Shaping a minibinder against a bacterial MPN domain-containing protein

Target sequence: MTLTIAIADRDELCRRAAGSRNEVCGLLLGSGLRVERLLACRNVAADPAVRFEIDPAALIGAHRAARNGGPAVIGHYHSHPSGDARPSPRDAADAAPDGSIWIVVAGDTVTAWRAVAAGAWHGRFDPLPITPGPDRL

Starting binder, 63 residues: FEQVLPSVSVDTERKDGKVEATVYSTRAASPIPGIKYRAEDLGETAIVEFTYKGKKQIVTVPV

Predicted structure:
Amino acid sequence: MTLTIAIADRDELCRRAAGSRNEVCGLLLGSGLRVERLLACRNVAADPAVRFEIDPAALIGAHRAARNGGPAVIGHYHSHPSGDARPSPRDAADAAPDGSIWIVVAGDTVTAWRAVAAGAWHGRFDPLPITPGPDRL
Amino acid sequence: FEQVLPSVSVDTERKDGKVEATVYSTRAASPIPGIKYRAEDLGETAIVEFTYKGKKQIVTVPV
């Protein structure tokens, strides 16, 4: 079981993270375990250097589009300026065991995880290997 | 939609003449599972009532 994401999209995640001292975030659009598009979102957290909250207008808009035949929101990404590319205990506390994809970016490292009921990491996240996808070639 | 808390927002839609609500986490980027709600349809808005983390929330949301 692997996540598919185009090399260009993986590189874009790293560029977005490097372009800010704050946590950056956005949505993963696609189907199943295939990321087809990234949607950058504003981080509206009160303390964005150490926390993220996805702009609710963008989040709700993406879910409305999915209900109306657009691409599914299969998960989200956020960055850790601290350099740790693993979900935090706070991430685990916020996650529902709904199978959604969590991508964490730190420096040049991109990791992916599925949010599950008895995950190996912090009791919530199972690691999800990333395969470069041909869907952007 | 209507932001309820820093990390929680409520969206509505009218489906088969009935107001339906979805409560979202802006940190998980997803609907919060297991939310039971009541919605009072006022036409252009609805009053949505639900409990989140043990606290009752009552909000007026555009439809």

The site on the target has a hydrophobic helical patch, made of Pro56, Ala57, Leu59 and Ile60, followed by His63, Arg64 and Arg67. It also takes in a loop from Phe52 to Ile54, a strand from Val73 to His76, and the acidic residues Asp91, Asp94 and Asp98. The starting binder meets the helix with Phe1, Asp11 and Tyr24, and reaches the rest through loop residues from Thr26 to Pro33.

None of these binders has been made or tested, so all structures and binding outcomes are computed. Each mutant is built from and compared with the current lead, which at first is the starting design. Changes always refer to binder residues.

Would Tyr24Asn with Arg27Glu be a step backward for this binder? Prediction: Yes, binding worsens greatly. In the current lead, Tyr24 rests against target Ile60 and His63 and hydrogen-bonds to Arg67, while binder Arg27 forms salt bridges with target Asp91 and Asp94. The mutant cannot be placed reliably on the target, so its contacts are unknown. Losing the ring and bringing an acid toward the aspartates could both hurt.

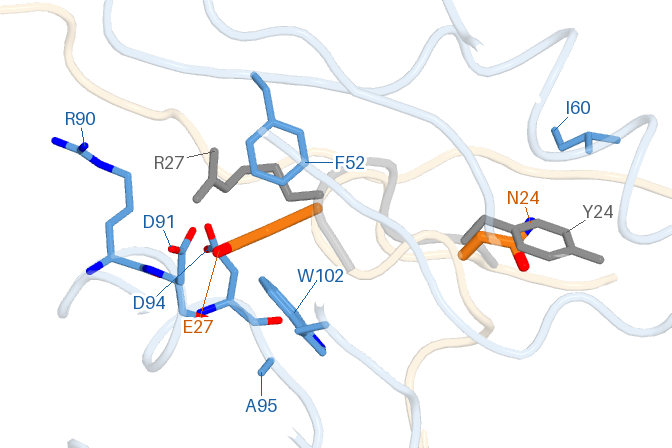
Arg27Glu and Tyr24Asn laid onto the earlier pose, with old side chains gray, new ones orange, and target residues including Ile60, Asp91 and Asp94 blue. Dashes in these pictures mark polar contacts in a single prediction; the text goes by what most predictions agree on, which may be fewer bonds.

In which direction does Glu13Arg push binding? Prediction: Upward. Binder Glu13 only grazes target Arg67, whereas the new arginine lies against it. Both are positive, but arginines can stack their flat ends, and the added contact may outweigh the repulsion. This mutant becomes the current lead.

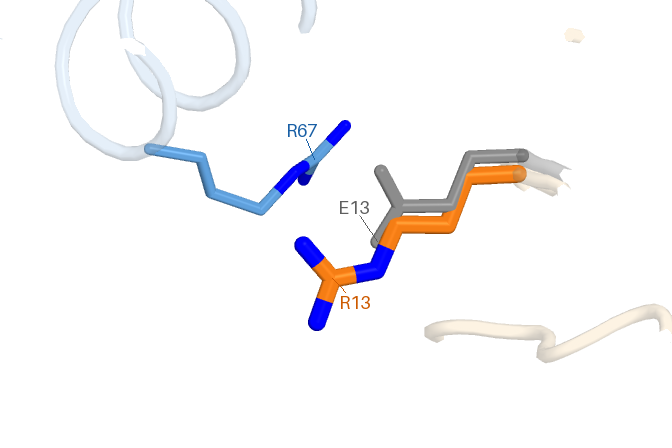
Glu13Arg beside target Arg67.

With Arg13Lys and Ala29Leu, would the binder hold the target more firmly? Prediction: No, far less firmly. Lys13 keeps a positive charge near target Arg67 without the packing. Leu29 reaches target Phe52, Ile54 and Leu59, but its backbone no longer bonds to His63, and binder Thr26 and Arg27 lose their hydrogen bonds to the target backbone. The leucine may pry the loop away, though neither change is tried alone.

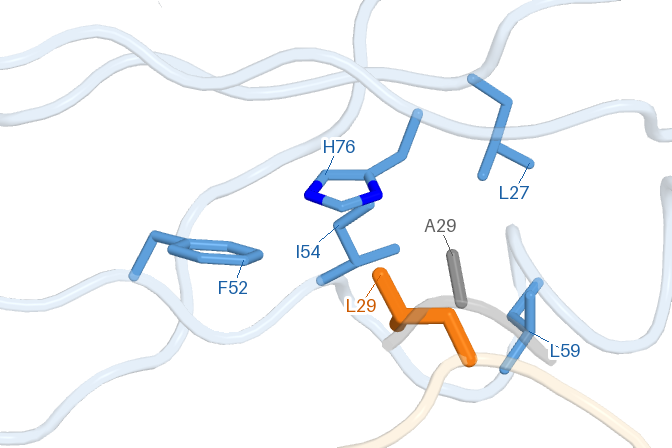
Ala29Leu among target Leu27, Phe52, Ile54, Leu59 and His76.

Is Asp11Tyr tolerated without loss of affinity? Prediction: No, much affinity is lost. Binder Asp11 forms salt bridges with target Arg64 and Arg67. Tyrosine touches target Ile60 and Arg64 but offers no negative charge, which suggests that extra surface cannot replace charge pairing here.

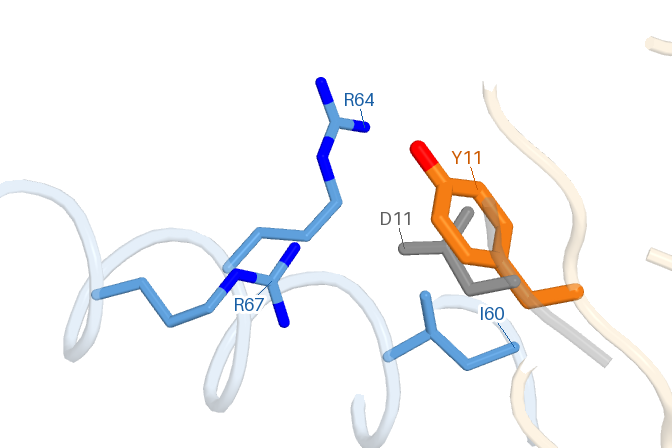
Asp11Tyr with target Ile60, Arg64 and Arg67.

Is Tyr24Asn on its own favourable or unfavourable for binding? Prediction: Strongly unfavourable. The tyrosine covers target Ile60 and His63 and hydrogen-bonds to Arg67, while the short asparagine only skims Leu59 and His63. This change is enough for a large loss without Arg27Glu, probably because it leaves part of the helix uncovered.

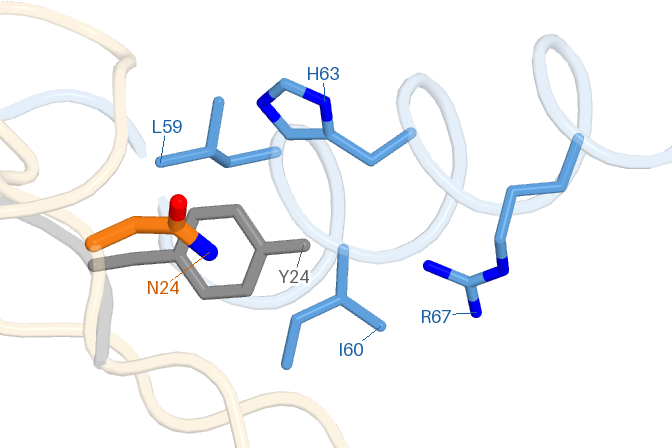
Tyr24Asn with target Leu59, Ile60, His63 and Arg67.

After Ser30Arg, does binding go down? Prediction: No, it stays about level. The serine hydrogen-bonds to target Asp98. Arginine makes a salt bridge there, bonds to the backbone of target Val73 and touches Ser100. The cost of ordering a long, flexible side chain may offset these gains. The current lead keeps its serine.

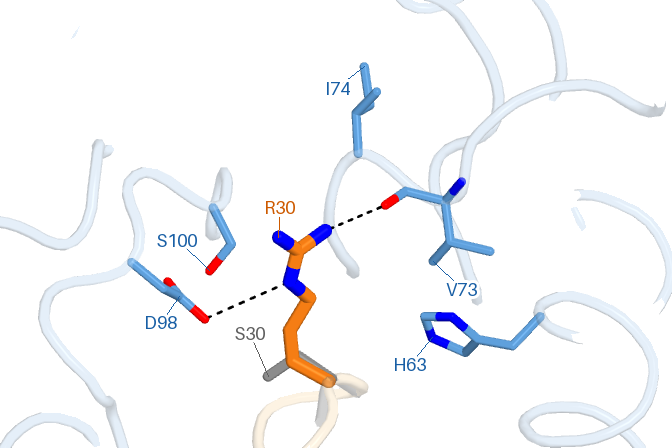
Ser30Arg near target Val73, Asp98 and Ser100.

Would Pro31Leu set the binder back? Prediction: No, it is more like standing still. Leucine leans on target His63, which the proline hardly reaches. However, the hydrogen bonds from binder Tyr24 to target Arg67 and from binder Ala29 to target His63 disappear. The trade looks even, and the change is not kept.

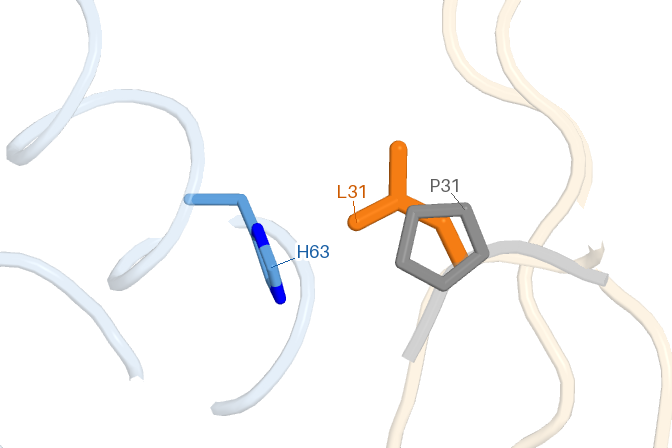
Pro31Leu beside target His63.

Which way do Ser25Ile and Arg27Asp together push binding? Prediction: Sharply downward. Ile25 finds no lasting contact, and Asp27 gives up the arginine's salt bridges to target Asp91 and Asp94 along with its hold on Phe52. The binder shifts, and its Tyr24, Thr26 and Ala29 lose hydrogen bonds. Reversing the charge beside an acidic patch is a plausible cause, but the isoleucine may contribute.

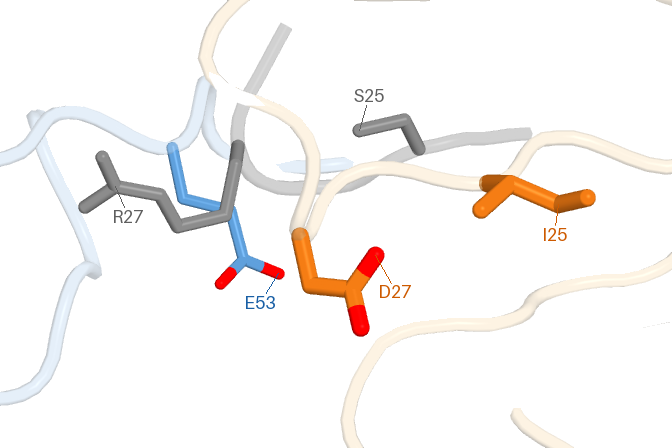
Arg27Asp and Ser25Ile near target Glu53, with the old binder laid onto the new pose.

Given Ser7Asn and Ala29Ile, would the binder grip more firmly? Prediction: No, much less firmly. Binder position 7 stays in faint contact with target Glu53. Ile29 keeps the backbone bond to target His63 and adds contacts with Leu27, Leu59, Val73, Gly75 and Ser100. Meanwhile binder Thr26 leaves target Leu59, and binder Arg27 loses its bond to target Phe52. Bulk may unsettle the loop, although the two changes are not separated.

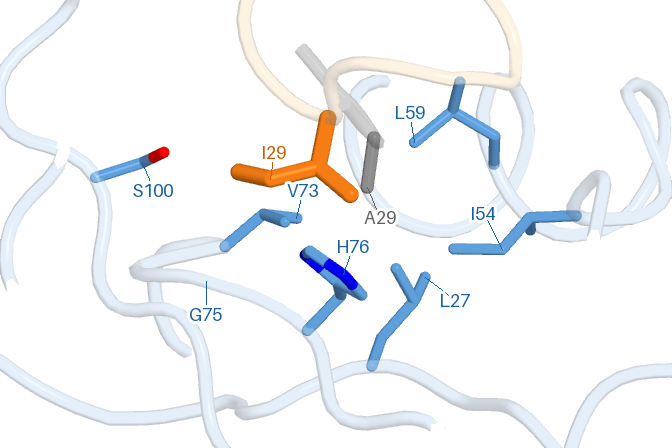
Ala29Ile among target Leu27, Leu59, Val73, Gly75, His76 and Ser100.

Is Ser25Asp tolerated without loss of affinity? Prediction: Yes, with affinity essentially unchanged. Neither side chain does more than brush the target. Binder Ala29 and Pro31 gain contacts while Thr26 and Arg27 lose some, including the arginine's hold on target Phe52, so that hold appears dispensable. The current lead stays as it is.

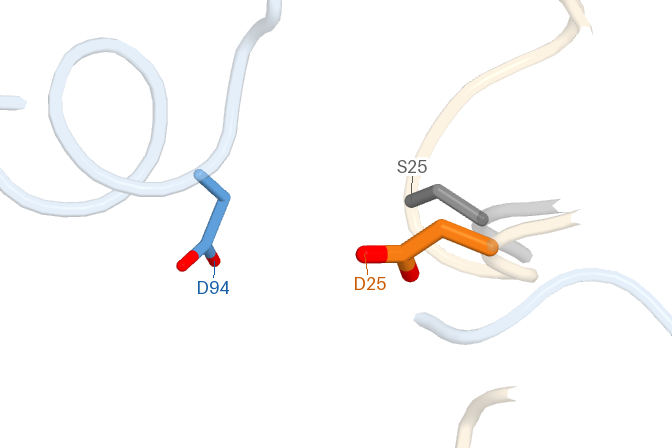
Ser25Asp near target Asp94.

Is Pro6Leu favourable or unfavourable for binding? Prediction: Neither; it looks neutral. The proline scarcely meets target Glu53, and the leucine has no consistent partner. This position seems too peripheral for a larger hydrophobic group to help, and the change is dropped.

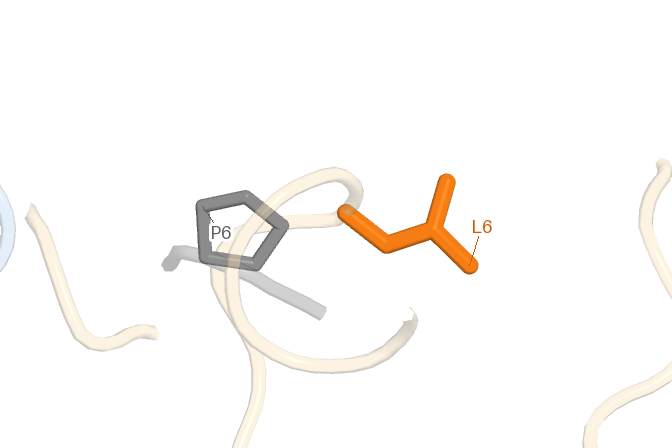
Pro6Leu, with the old binder laid onto the new pose and no target residue close enough to draw.

Does binding fall after Arg13Glu and Arg27Thr? Prediction: Yes, it falls steeply. Glu13 forms a salt bridge with target Arg67, yet it undoes an earlier improvement. Thr27 touches target Phe52, Glu53 and Asp94 and makes a backbone bond to His76, but cannot pair its charge with the aspartates as arginine does, being neutral. Both changes may share in the loss.

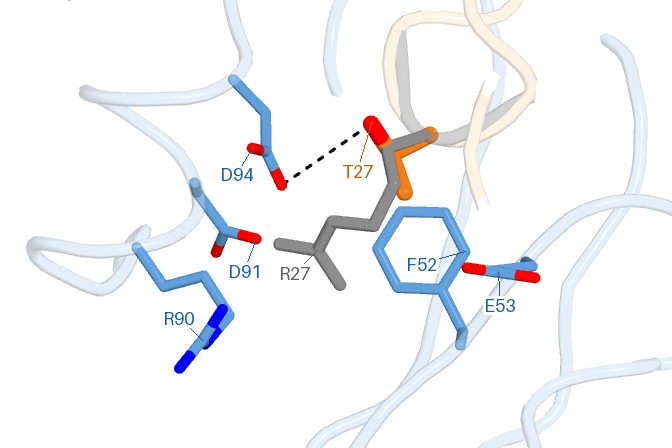
Arg27Thr with target Phe52, Glu53, Arg90, Asp91 and Asp94.

Would Ser7Asp with Ser9Glu be a step backward? Prediction: Yes, a long one. Both serines make only glancing contact. Asp7 gains a backbone hydrogen bond to target Glu53 but brings negative charge close to both Glu53 and Asp94. Binder Glu9 sets a charged side chain against hydrophobic target Pro56 and Ile60. Repulsion and the cost of shedding water could each explain the result.

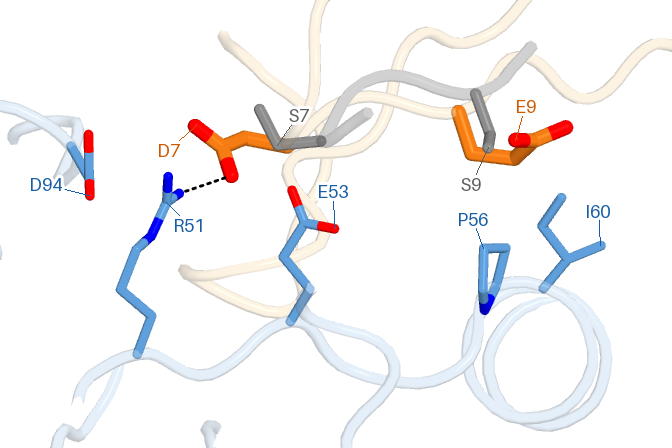
Ser7Asp and Ser9Glu with target Arg51, Glu53, Pro56, Ile60 and Asp94.

In which direction do Ser9Tyr and Ser30Arg move binding? Prediction: Upward. Tyr9 settles against target Pro56, a pairing that suits an aromatic ring, and binder Arg30 again engages target Val73, Asp98 and Ser100. The gain comes even though binder Arg27 loses its salt bridge to target Asp91. Since Ser30Arg alone is neutral, the tyrosine probably supplies the benefit, by itself or together with the arginine. Both changes join Glu13Arg in the current lead.

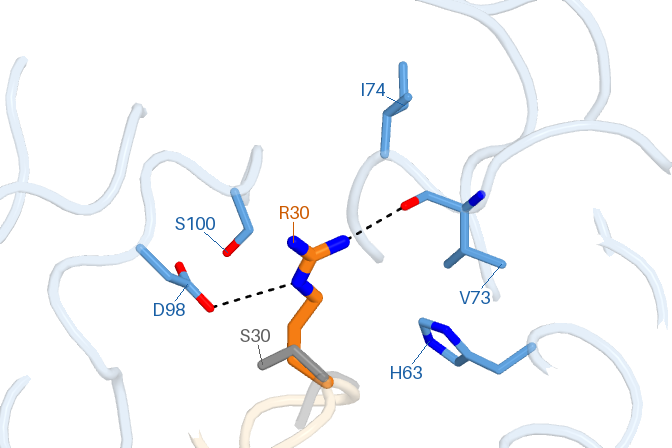
Ser30Arg with target His63, Val73, Ile74, Asp98 and Ser100.

Would Asp11Gln and Pro31Ser give the binder a firmer hold? Prediction: No, a far weaker one. Gln11 still touches target Ile60 but lacks the salt bridge to Arg64. Binder Ser31 makes little of the proline's contact with target His63, and binder Pro33 leaves target Ala96. The result fits a need for an acid at position 11, though a looser loop may also matter.

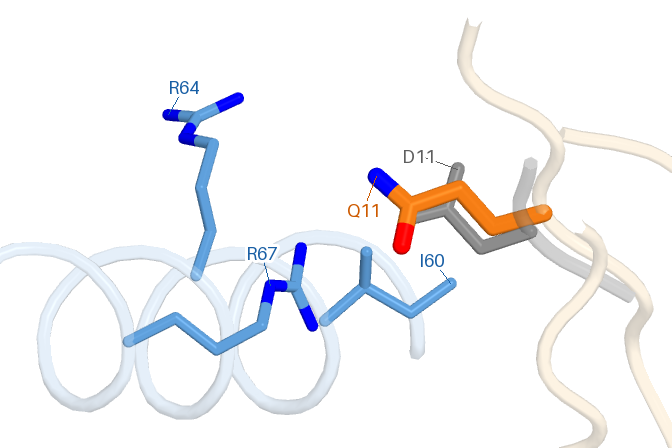
Asp11Gln with target Ile60, Arg64 and Arg67.

Can the binder take Phe1Leu without losing affinity? Prediction: No, the loss is large. Phenylalanine spans target Pro56, Ala57 and Ile60, while leucine misses Ala57. That modest difference only partly explains so large an effect, but the broad ring may cover this patch better than a branched chain.

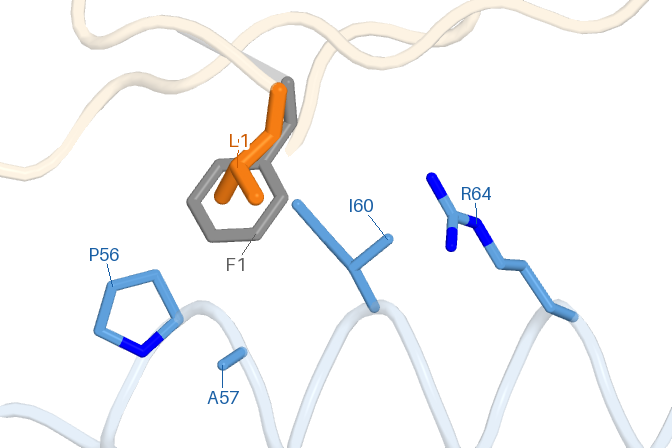
Phe1Leu with target Pro56, Ala57, Ile60 and Arg64.

Is Ala29Tyr favourable or unfavourable for binding? Prediction: Highly unfavourable. In the current lead, the alanine sits against target Ile54 and His76. Tyrosine extends along target Val73 to His76 and adds hydrogen bonds to His63 and Ile74, while binder Arg30 trades its salt bridge with target Asp98 for a bond to that residue's backbone. The contacts alone do not explain the loss. Together with the leucine and isoleucine mutants, this single change suggests that a large residue fits here only with strain.

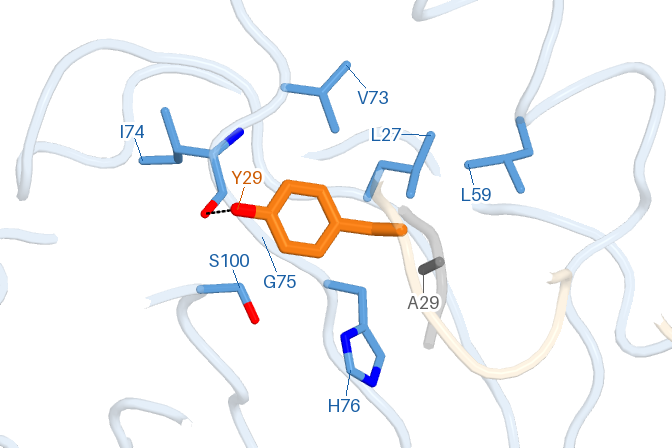
Ala29Tyr along target Val73, Ile74, Gly75 and His76.

After Ala28Lys, does binding go down? Prediction: Yes, it goes down. The alanine lightly meets target His76, Asp94, Ala95 and Trp102. Lysine hydrogen-bonds to the backbone of target Asp94 but forms no salt bridge, perhaps too little return for fitting a long, charged chain into this spot.

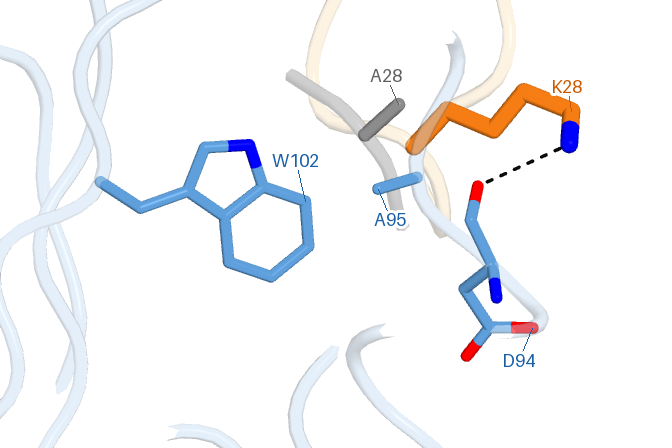
Ala28Lys near target Asp94, Ala95 and Trp102.

Would Thr22Ser be a step backward for this binder? Prediction: No, a step forward. Neither residue keeps contact with the target, so any effect is presumably indirect. Binder Arg27 gains a salt bridge to target Glu53, and binder Ala29 bonds to target His63 and touches Gly75, while binder Arg30 loses its salt bridge to target Asp98. The smaller strand residue may let the loop settle differently. The change is carried forward.

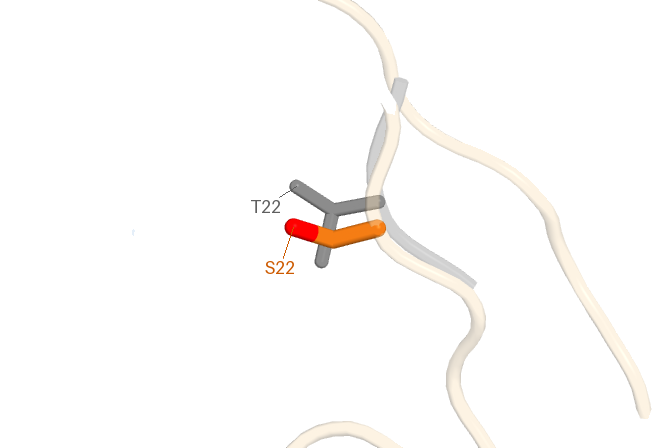
Thr22Ser, with no target residue close enough to draw.

The best design overall carries Ser9Tyr, Glu13Arg, Thr22Ser and Ser30Arg. It is predicted to bind far better than the starting binder, and its interface is modelled with confidence.

Final sequence: FEQVLPSVYVDTRRKDGKVEASVYSTRAARPIPGIKYRAEDLGETAIVEFTYKGKKQIVTVPV

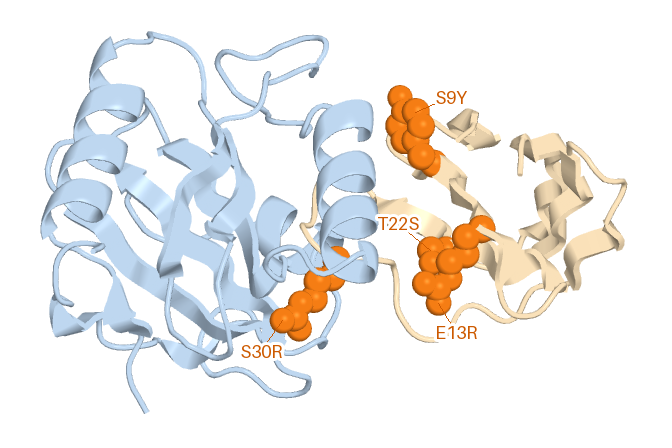
The final complex, with the target pale blue, the binder pale orange, and side chains that differ from the start as orange spheres.

Along the target helix, the predictions favour aromatic cover and a well-placed acid. Binder Phe1 and Tyr24 lie over the hydrophobic patch, Tyr9 probably adds to that cover, and Asp11 pairs with target Arg64 and Arg67. At binder position 13, arginine lying against target Arg67 fares better than glutamate, so charge alone is an incomplete guide.

In the binder loop, the predictions favour Arg27 facing the target's acidic residues, although its partners vary and it is only ever replaced alongside another change. They also favour small residues at positions 28 and 29, and the best design keeps backbone hydrogen bonds from binder Thr26 to target Ile54 and from binder Ala29 to target His63. Binder positions 6, 25, 30 and 31 accept the single changes tried, and serine at 22 helps from outside the interface. The predictions argue against shrinking the aromatics at 1 and 24, neutralizing Asp11, placing acids at 7 and 9 together, or enlarging Ala29, even when the larger side chain touches more of the target.